A methionine on a helix, with a valine beside it and a tyrosine one turn along, was the most distinctive residue of this site on an L,D-TPase catalytic domain-containing protein from Alphaproteobacteria. The structures and binding changes described here were all computed, and none was observed in an experiment.

The target sequence: MVGSFAVVSYAADTRESERMLDQATRLEVTEPDSSARMDLSKQSLSKAVAAKLLPANARSLLRVRTKLRHGEYIWNDEGVPAGNISVFVDIRRQMISVFRGGHEIGTAVVVYGGEGHESPIGKFPIRSKYRDYHSRTYDAAMPHSMFLTNDGVAIHGNVMAAYRATKGCIGLPPEFAKLLFSVAHKGDIVEIAHSVEPGA

The starting design, an 80-residue minibinder: MEEVRKKLQEVLDSKEFSEAQKILVVAMVKLGAQLRQLTYDDLAAFVDKVKSLSDDEAKEQYEDMVKFAKSNNLEDVRPQ

The predicted pose of the binder on its target:
Amino acid sequence: MVGSFAVVSYAADTRESERMLDQATRLEVTEPDSSARMDLSKQSLSKAVAAKLLPANARSLLRVRTKLRHGEYIWNDEGVPAGNISVFVDIRRQMISVFRGGHEIGTAVVVYGGEGHESPIGKFPIRSKYRDYHSRTYDAAMPHSMFLTNDGVAIHGNVMAAYRATKGCIGLPPEFAKLLFSVAHKGDIVEIAHSVEPGA
Amino acid sequence: MEEVRKKLQEVLDSKEFSEAQKILVVAMVKLGAQLRQLTYDDLAAFVDKVKSLSDDEAKEQYEDMVKFAKSNNLEDVRPQ
């Protein structure tokens, strides 16, 4: 009963945050087009950063025309110059963004470990990468693992294994994890945030 | 998905699995369907692992899945 009430409240707050972000990105577009990305104005970015919806270095976002569901992702780096990879995860909206030089090149829905296994908030360098990691303790495959902390928090490509994590691992759609793994390097920053709930 | 359904039914009809083990396999299928990531190979591998679990171990993993589903705003994986 309490869980049902909380779920309803959470869903409503999430929709409002998404509308705010959509409005901000529209304000930056000087002309309508079908391009893959929308540039961010300083004003729109400042508002989104204050709400912890975007990282401060974001310069453009991929257009997401239909709300992504679990297992779905967009990956498109066409026309994006070479540059540093950075990752932003908002655990409240359950979304990951991959940026290259501030331009979003990928986005997906994520899962995390849940109550008692919450993901840490902060900025974490990728410490190590393993294409075919297997956790002996939990007897679970963690393909394309990218470890963020020395106590075992990782981003990886097995959403089903995330229920076994004890330290707040983040699960990605398998193909998205493979794509991120292919471009990310040790030392690249992953920021994990909890965006501000609307009306707070 | 037809292969997954057939495998699930095979487990549910089998005398080789305890009730706790069957509940766990059902929860896995419900979870995987919602995450859009469940394949026959994943289910078959999971079922093989479940055969080696004690009832207490199966219940513990089941409870972890229930908590995970709630935290990720997924529909309940508990049986009817």

That methionine was the target's M160, and the binder's helix 2 lay against it. Binder helix 4 ran past target Y163 toward the stretch from V111 to E115, while helix 3 reached target D139. Each round made swaps in the parent sequence, the best design up to that point.

Round 1 tried K49→N/N73→Y, which was predicted to destabilize the complex. Binder K49, on helix 3, had hydrogen-bonded to the backbone of target D139, and the shorter, uncharged asparagine hardly reached that residue. In the loop after helix 4, tyrosine gave up N73's hydrogen bond to target Q94 and only grazed Q94 and Y10. The binder also shifted, and either lost bond could have mattered.

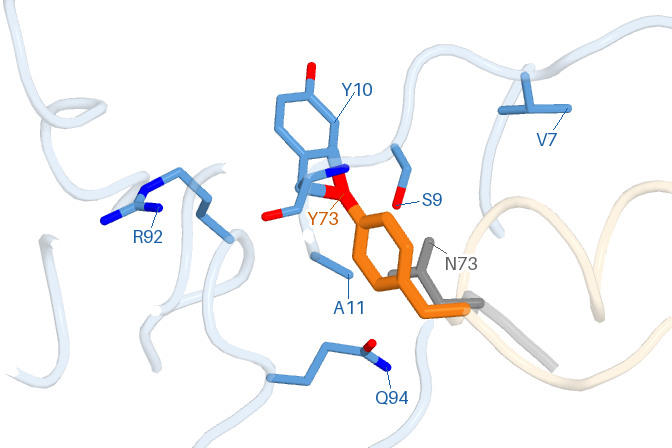
N73→Y near target Y10 and Q94, with the old side chain in gray, the new one in orange and target residues in blue. In every panel, a dashed line is a polar contact in that particular model; some don't hold up in repeat predictions, and the text doesn't count them.

In round 2, the E19→Q/L53→A variant looked, in the model, like neither a better nor a worse binder than the parent. Position 19 on helix 2 and position 53 in a loop made no lasting contact with the target before or after. The binder's placement moved, but the parent sequence was kept.

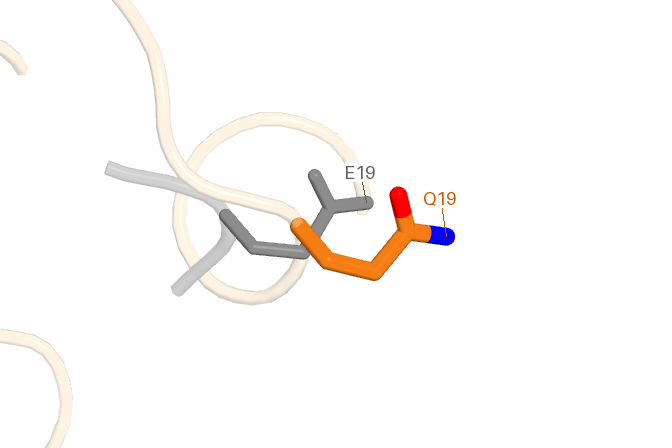
E19→Q, with no target residue near enough to draw.

My read on the prediction for round 3, S71→D, was probably no real difference in affinity. On helix 4, the aspartate kept serine's main-chain hydrogen bond to target Y112 and its packing on G114, but lost the bond to the E115 backbone. As the binder resettled, its K67 picked up that backbone and its Q37 met target M160, while its L31 left M160. These changes may have cancelled, and the swap was not kept.

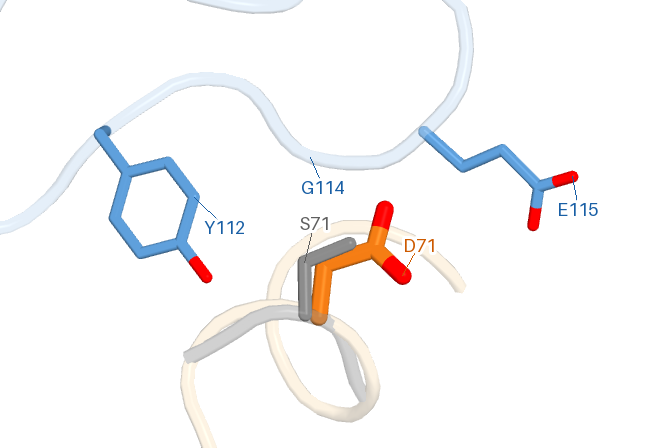
S71→D beside target Y112, G114 and E115.

Round 4 brought M28→Y, and the computed verdict was beneficial. Both side chains at this helix 2 position packed against target M160, though the binder shifted. Aromatic rings pair well with methionine sulfur, and a rigid ring may have offered a better surface than another flexible methionine. With no new partner gained, that remained an inference. Y28 entered the parent sequence.

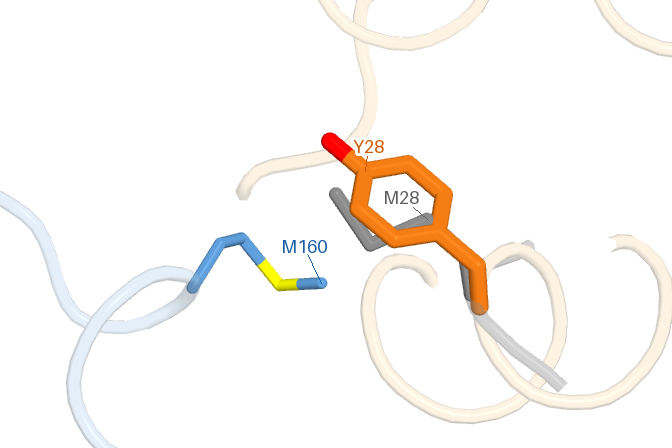
M28→Y next to target M160.

Round 5 tried S71→D on the new parent, where it was expected to leave binding as it was. The aspartate again held on to target Y112 and G114 and dropped the hydrogen bond to the E115 backbone, so that bond seemed to count for little here. Serine stayed.

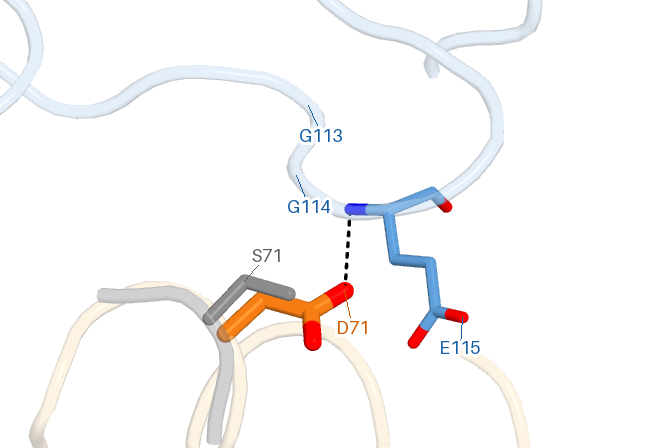
S71→D alongside target G113, G114 and E115.

With Y28→V/F68→L in round 6, predicted binding worsened. Valine still touched target M160, and leucine on helix 4 still met V111 and Y163, but it no longer reached A162 as the phenylalanine had. Binder D64 gained packing on Y163, while binder R36, Q61 and N73 lost hydrogen bonds to target H70, Y163 and Q94, respectively. Shrinking both aromatics probably loosened the fit, though their shares could not be separated.

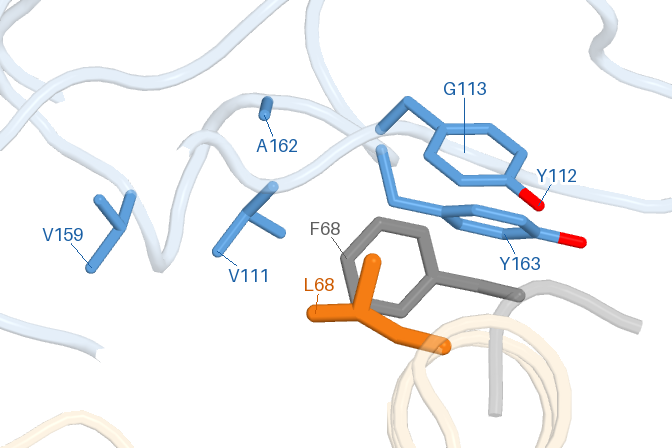
F68→L among target residues including V111, A162 and Y163.

The swaps of round 7, D64→Y/N73→S, were computed to destabilize the complex. Binder D64 on helix 4 had only brushed target Y163, whereas tyrosine packed against H117, Y163 and R164. The shorter serine at 73, however, lost the hydrogen bond to target Q94. Extra packing did not guarantee a gain. As in round 1, losing that bond accompanied a setback, though again beside another swap.

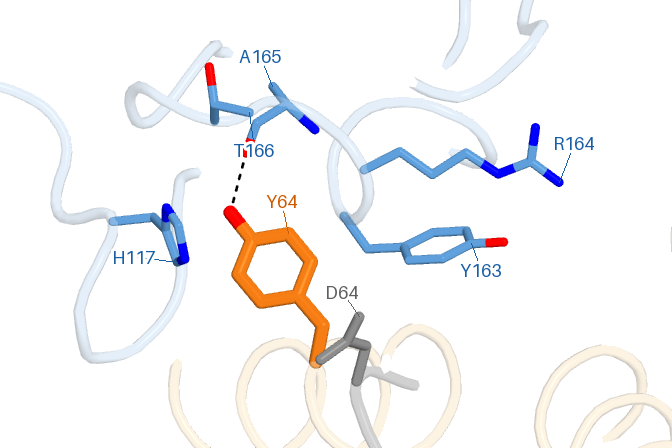
D64→Y near target H117, Y163 and R164.

In round 8, the S71→A/N72→D variant looked like a far worse binder in the prediction. It could not be placed reliably, so only the old contacts offered clues. Binder N72, on helix 4, had packed on target V111 and hydrogen-bonded to Q94 and the Y112 backbone. Aspartate has a similar shape but lacks the amide's hydrogen-bond donor and brings a charge that is costly to bury. That was a plausible cause, although alanine also removed the hydroxyl at 71.

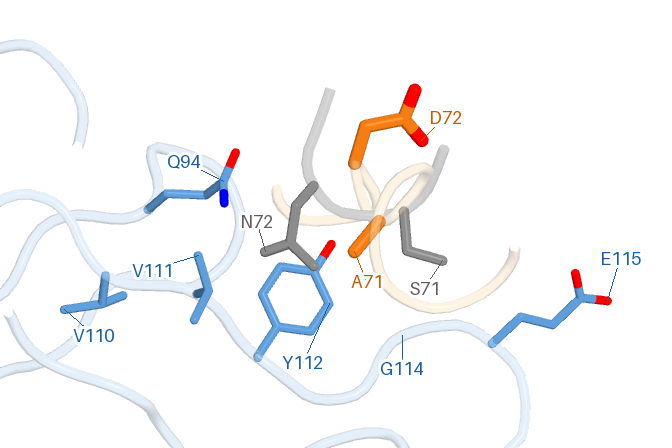
S71→A/N72→D laid onto the earlier design's pose, near target Q94, V111, Y112 and E115.

For round 9, D64→H/M65→L, I read the prediction as probably no real change in affinity. Both positions lay on helix 4. Histidine only skimmed target H117 and Y163, and leucine took over methionine's packing on Y163, which binder Y28 now also touched. Either nonpolar side chain appeared to serve at 65, and the parent stood.

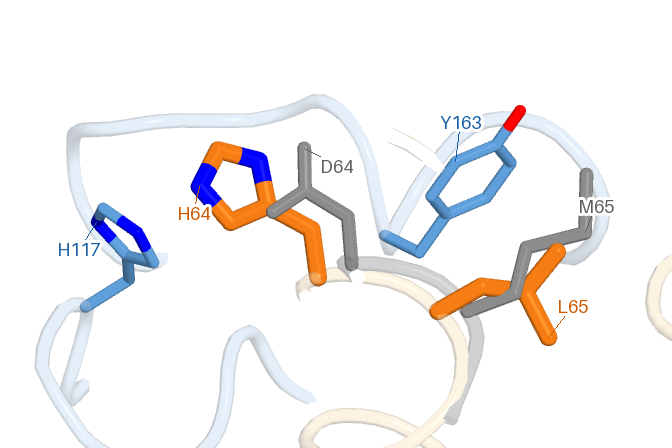
D64→H/M65→L by target H117 and Y163.

Round 10 tested L31→Y/S71→G, and the modelled verdict was detrimental. Leucine on helix 2 had packed against target M160, but the larger tyrosine scarcely touched it, so a ring was no general recipe for that methionine. Glycine at 71 kept the main-chain bond to target Y112 while losing G114 and E115, and its flexibility may also have weakened helix 4.

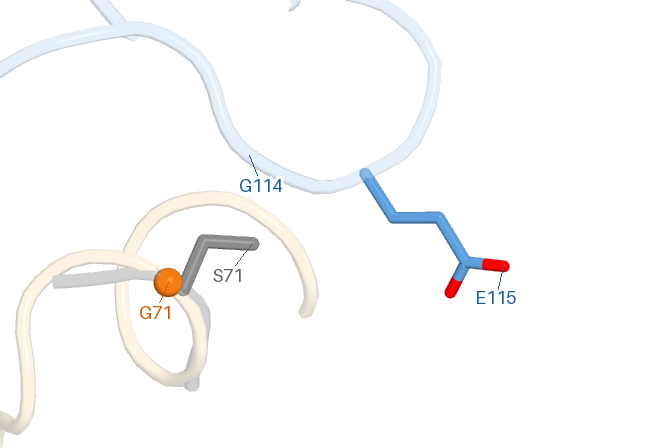
S71→G beside target G114 and E115.

In round 11, L35→D/F68→G was expected to weaken binding greatly, and no trustworthy arrangement of the complex emerged. Binder L35 on helix 2 had nestled against target H70, V159 and M160, and F68 against V111, A162 and Y163. Putting a charge on one largely nonpolar patch and stripping the side chain from the other probably removed much of the hydrophobic core of the interface.

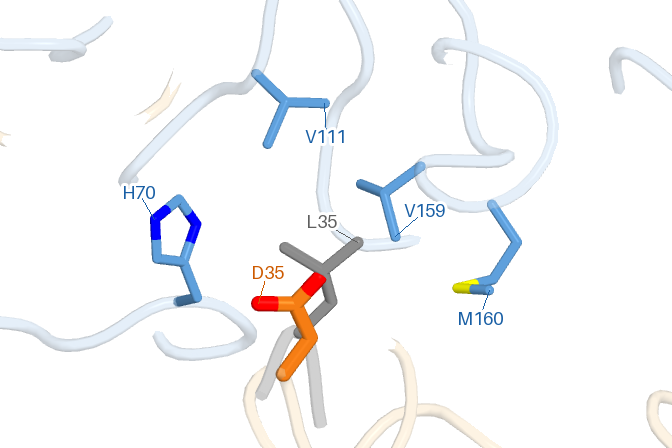
L35→D laid onto the earlier design's pose, among target H70, V111, V159 and M160.

With D42→N/F46→L in round 12, predicted binding improved. Both positions were on helix 3, where the new asparagine just grazed target M160 and the leucine, like the phenylalanine before it, hardly met Y163. Binder Y28 gained packing on Y163, while L31 left M160 and R36 lost its bond to the target H70 backbone. These contacts did not explain the gain. Both swaps were carried forward.

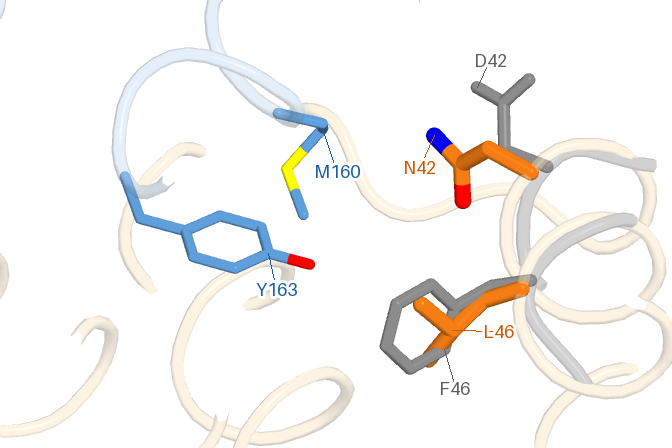
D42→N/F46→L near target M160 and Y163, with the old binder laid onto the new pose.

Round 13 introduced R36→Y/Q37→L, predicted to destabilize the complex severely. These residues sat in the loop after helix 2. Tyrosine removed the like-charge pairing of binder R36 with target R69, but also lost the packing on R69, keeping only H70. Leucine retained glutamine's contacts with target V159 and M160 but not P174, and the binder shifted. Any relief of repulsion was apparently outweighed.

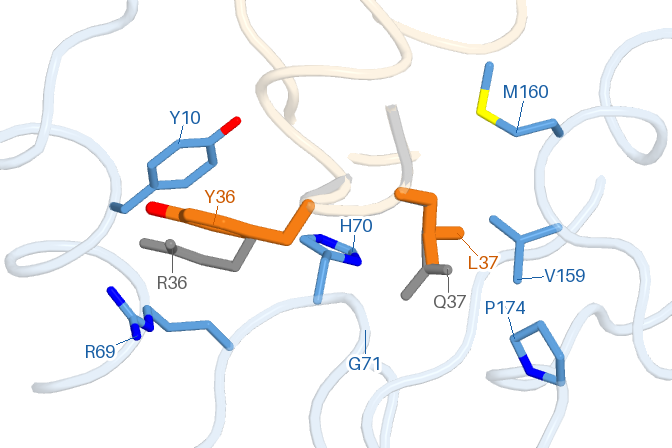
R36→Y/Q37→L near target R69, H70, V159, M160 and P174, with the old binder laid onto the new pose.

In round 14, the Q61→R/S71→D variant looked like a better binder in the model. On helix 4, arginine traded glutamine's hydrogen bond to target Y163 for a salt bridge with D139, and still packed on R164 despite their like charges. Binder Y28 lost Y163. Serine 71 in this parent had only its main-chain bond to target Y112, and aspartate added packing on G114 and E115 and a bond to the E115 backbone. The earlier neutral results for S71→D pointed toward the salt bridge, but they came from other parents, so either swap could have helped. Both were kept.

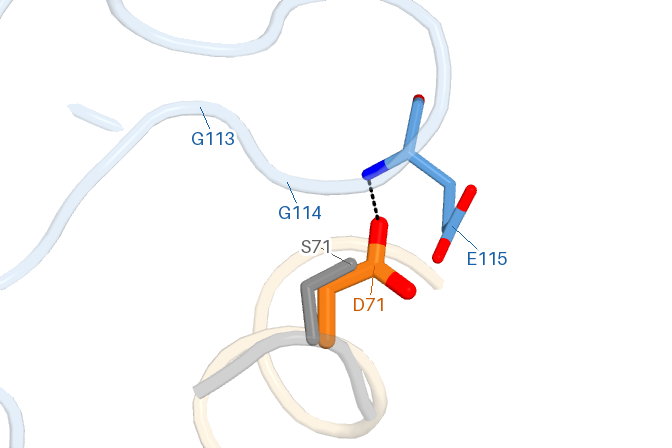
S71→D against target G113, G114 and E115.

I read the prediction for round 15, R36→Y/N72→K, as probably a large loss of affinity. The variant found no dependable position on the target. Binder R36 had packed on target R69 and H70 and bonded to the H70 backbone, while N72 had fitted against Q94, V111 and Y112. A long, charged lysine seemed unlikely to reproduce that compact amide's bonds, but Y36 had also featured in a large loss, so the blame stayed unassigned.

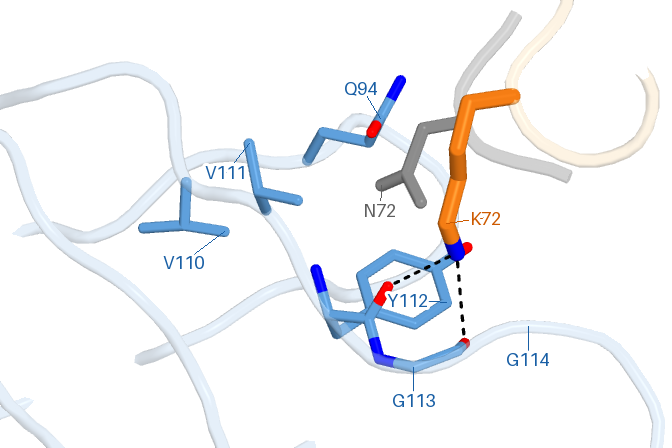
N72→K near target Q94, V111 and Y112.

Round 16 paired Q37→W/K67→H, and the computed verdict was strongly detrimental. Tryptophan kept target M160 but lost V159 and P174, suggesting that it was too bulky for glutamine's niche. On helix 4, histidine lost the lysine's hydrogen bond to the target E115 backbone and found no stable partner. The binder moved, and new packing by its Y28 on target Y163 and its R36 on target G71 did not compensate.

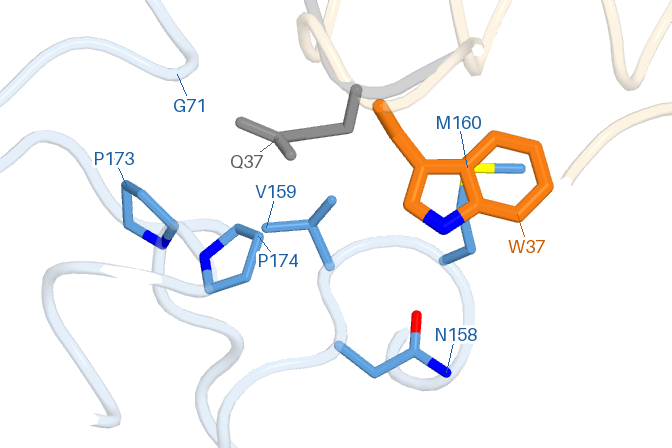
Q37→W near target V159, M160 and P174.

In round 17, Q34→N/D71→S was expected to weaken binding. Position 34 on helix 2 was only in glancing contact with target H70 either way, while serine at 71 lost G114 and E115. Binder L35 also lost target V159, and F68 lost A162, although Y28 and L31 gained Y163 and R36 formed a salt bridge with target E72. This hinted that aspartate was useful in this parent, without isolating it.

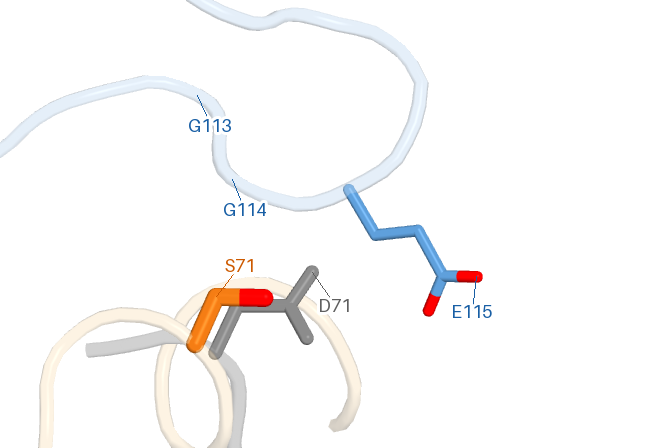
D71→S beside target G113, G114 and E115.

The best design was therefore that of round 14, carrying M28→Y/D42→N/F46→L/Q61→R/S71→D. It was predicted to bind far better than the start, with a confidently modelled interface.

Its sequence: MEEVRKKLQEVLDSKEFSEAQKILVVAYVKLGAQLRQLTYDNLAALVDKVKSLSDDEAKERYEDMVKFAKDNNLEDVRPQ

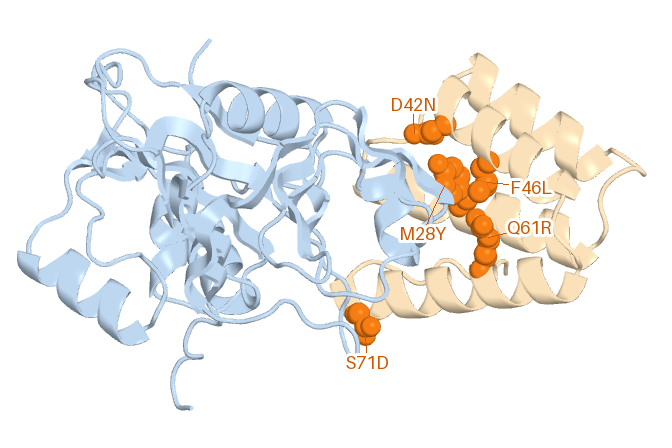
The final complex, with the target in pale blue, the binder in pale orange and side chains that differ from the start as orange spheres.

Overall, the predictions favored a nonpolar center with well-fitted polar residues around it. The center used binder Y28 on target M160, the only gain traced to a single swap, along with L35 on H70, V159 and M160, F68 on V111, A162 and Y163, and methionine or leucine at 65 on Y163. Around it, the favored design kept the binder amides N72 and N73 at target Q94, with N72 also bonding to the Y112 backbone. Binder K67 and D71 met the E115 backbone, though the value of aspartate at 71 seemed to depend on the parent. Positive side chains at binder 49 and 61 paired with target D139, binder R36 lay along target R69 and H70, and binder Q37 reached V159, M160 and P174. Binder N42 and L46 were favored together for no evident reason.

The changes to avoid, all inferred from paired swaps, were shrinking the aromatics at binder 28 and 68, placing a charge at 35 or 72, shortening the lysines at 49 and 67, putting glycine at 71, giving up the amide at 73, and putting tyrosine at 31 or 36 or a large hydrophobic side chain at 37.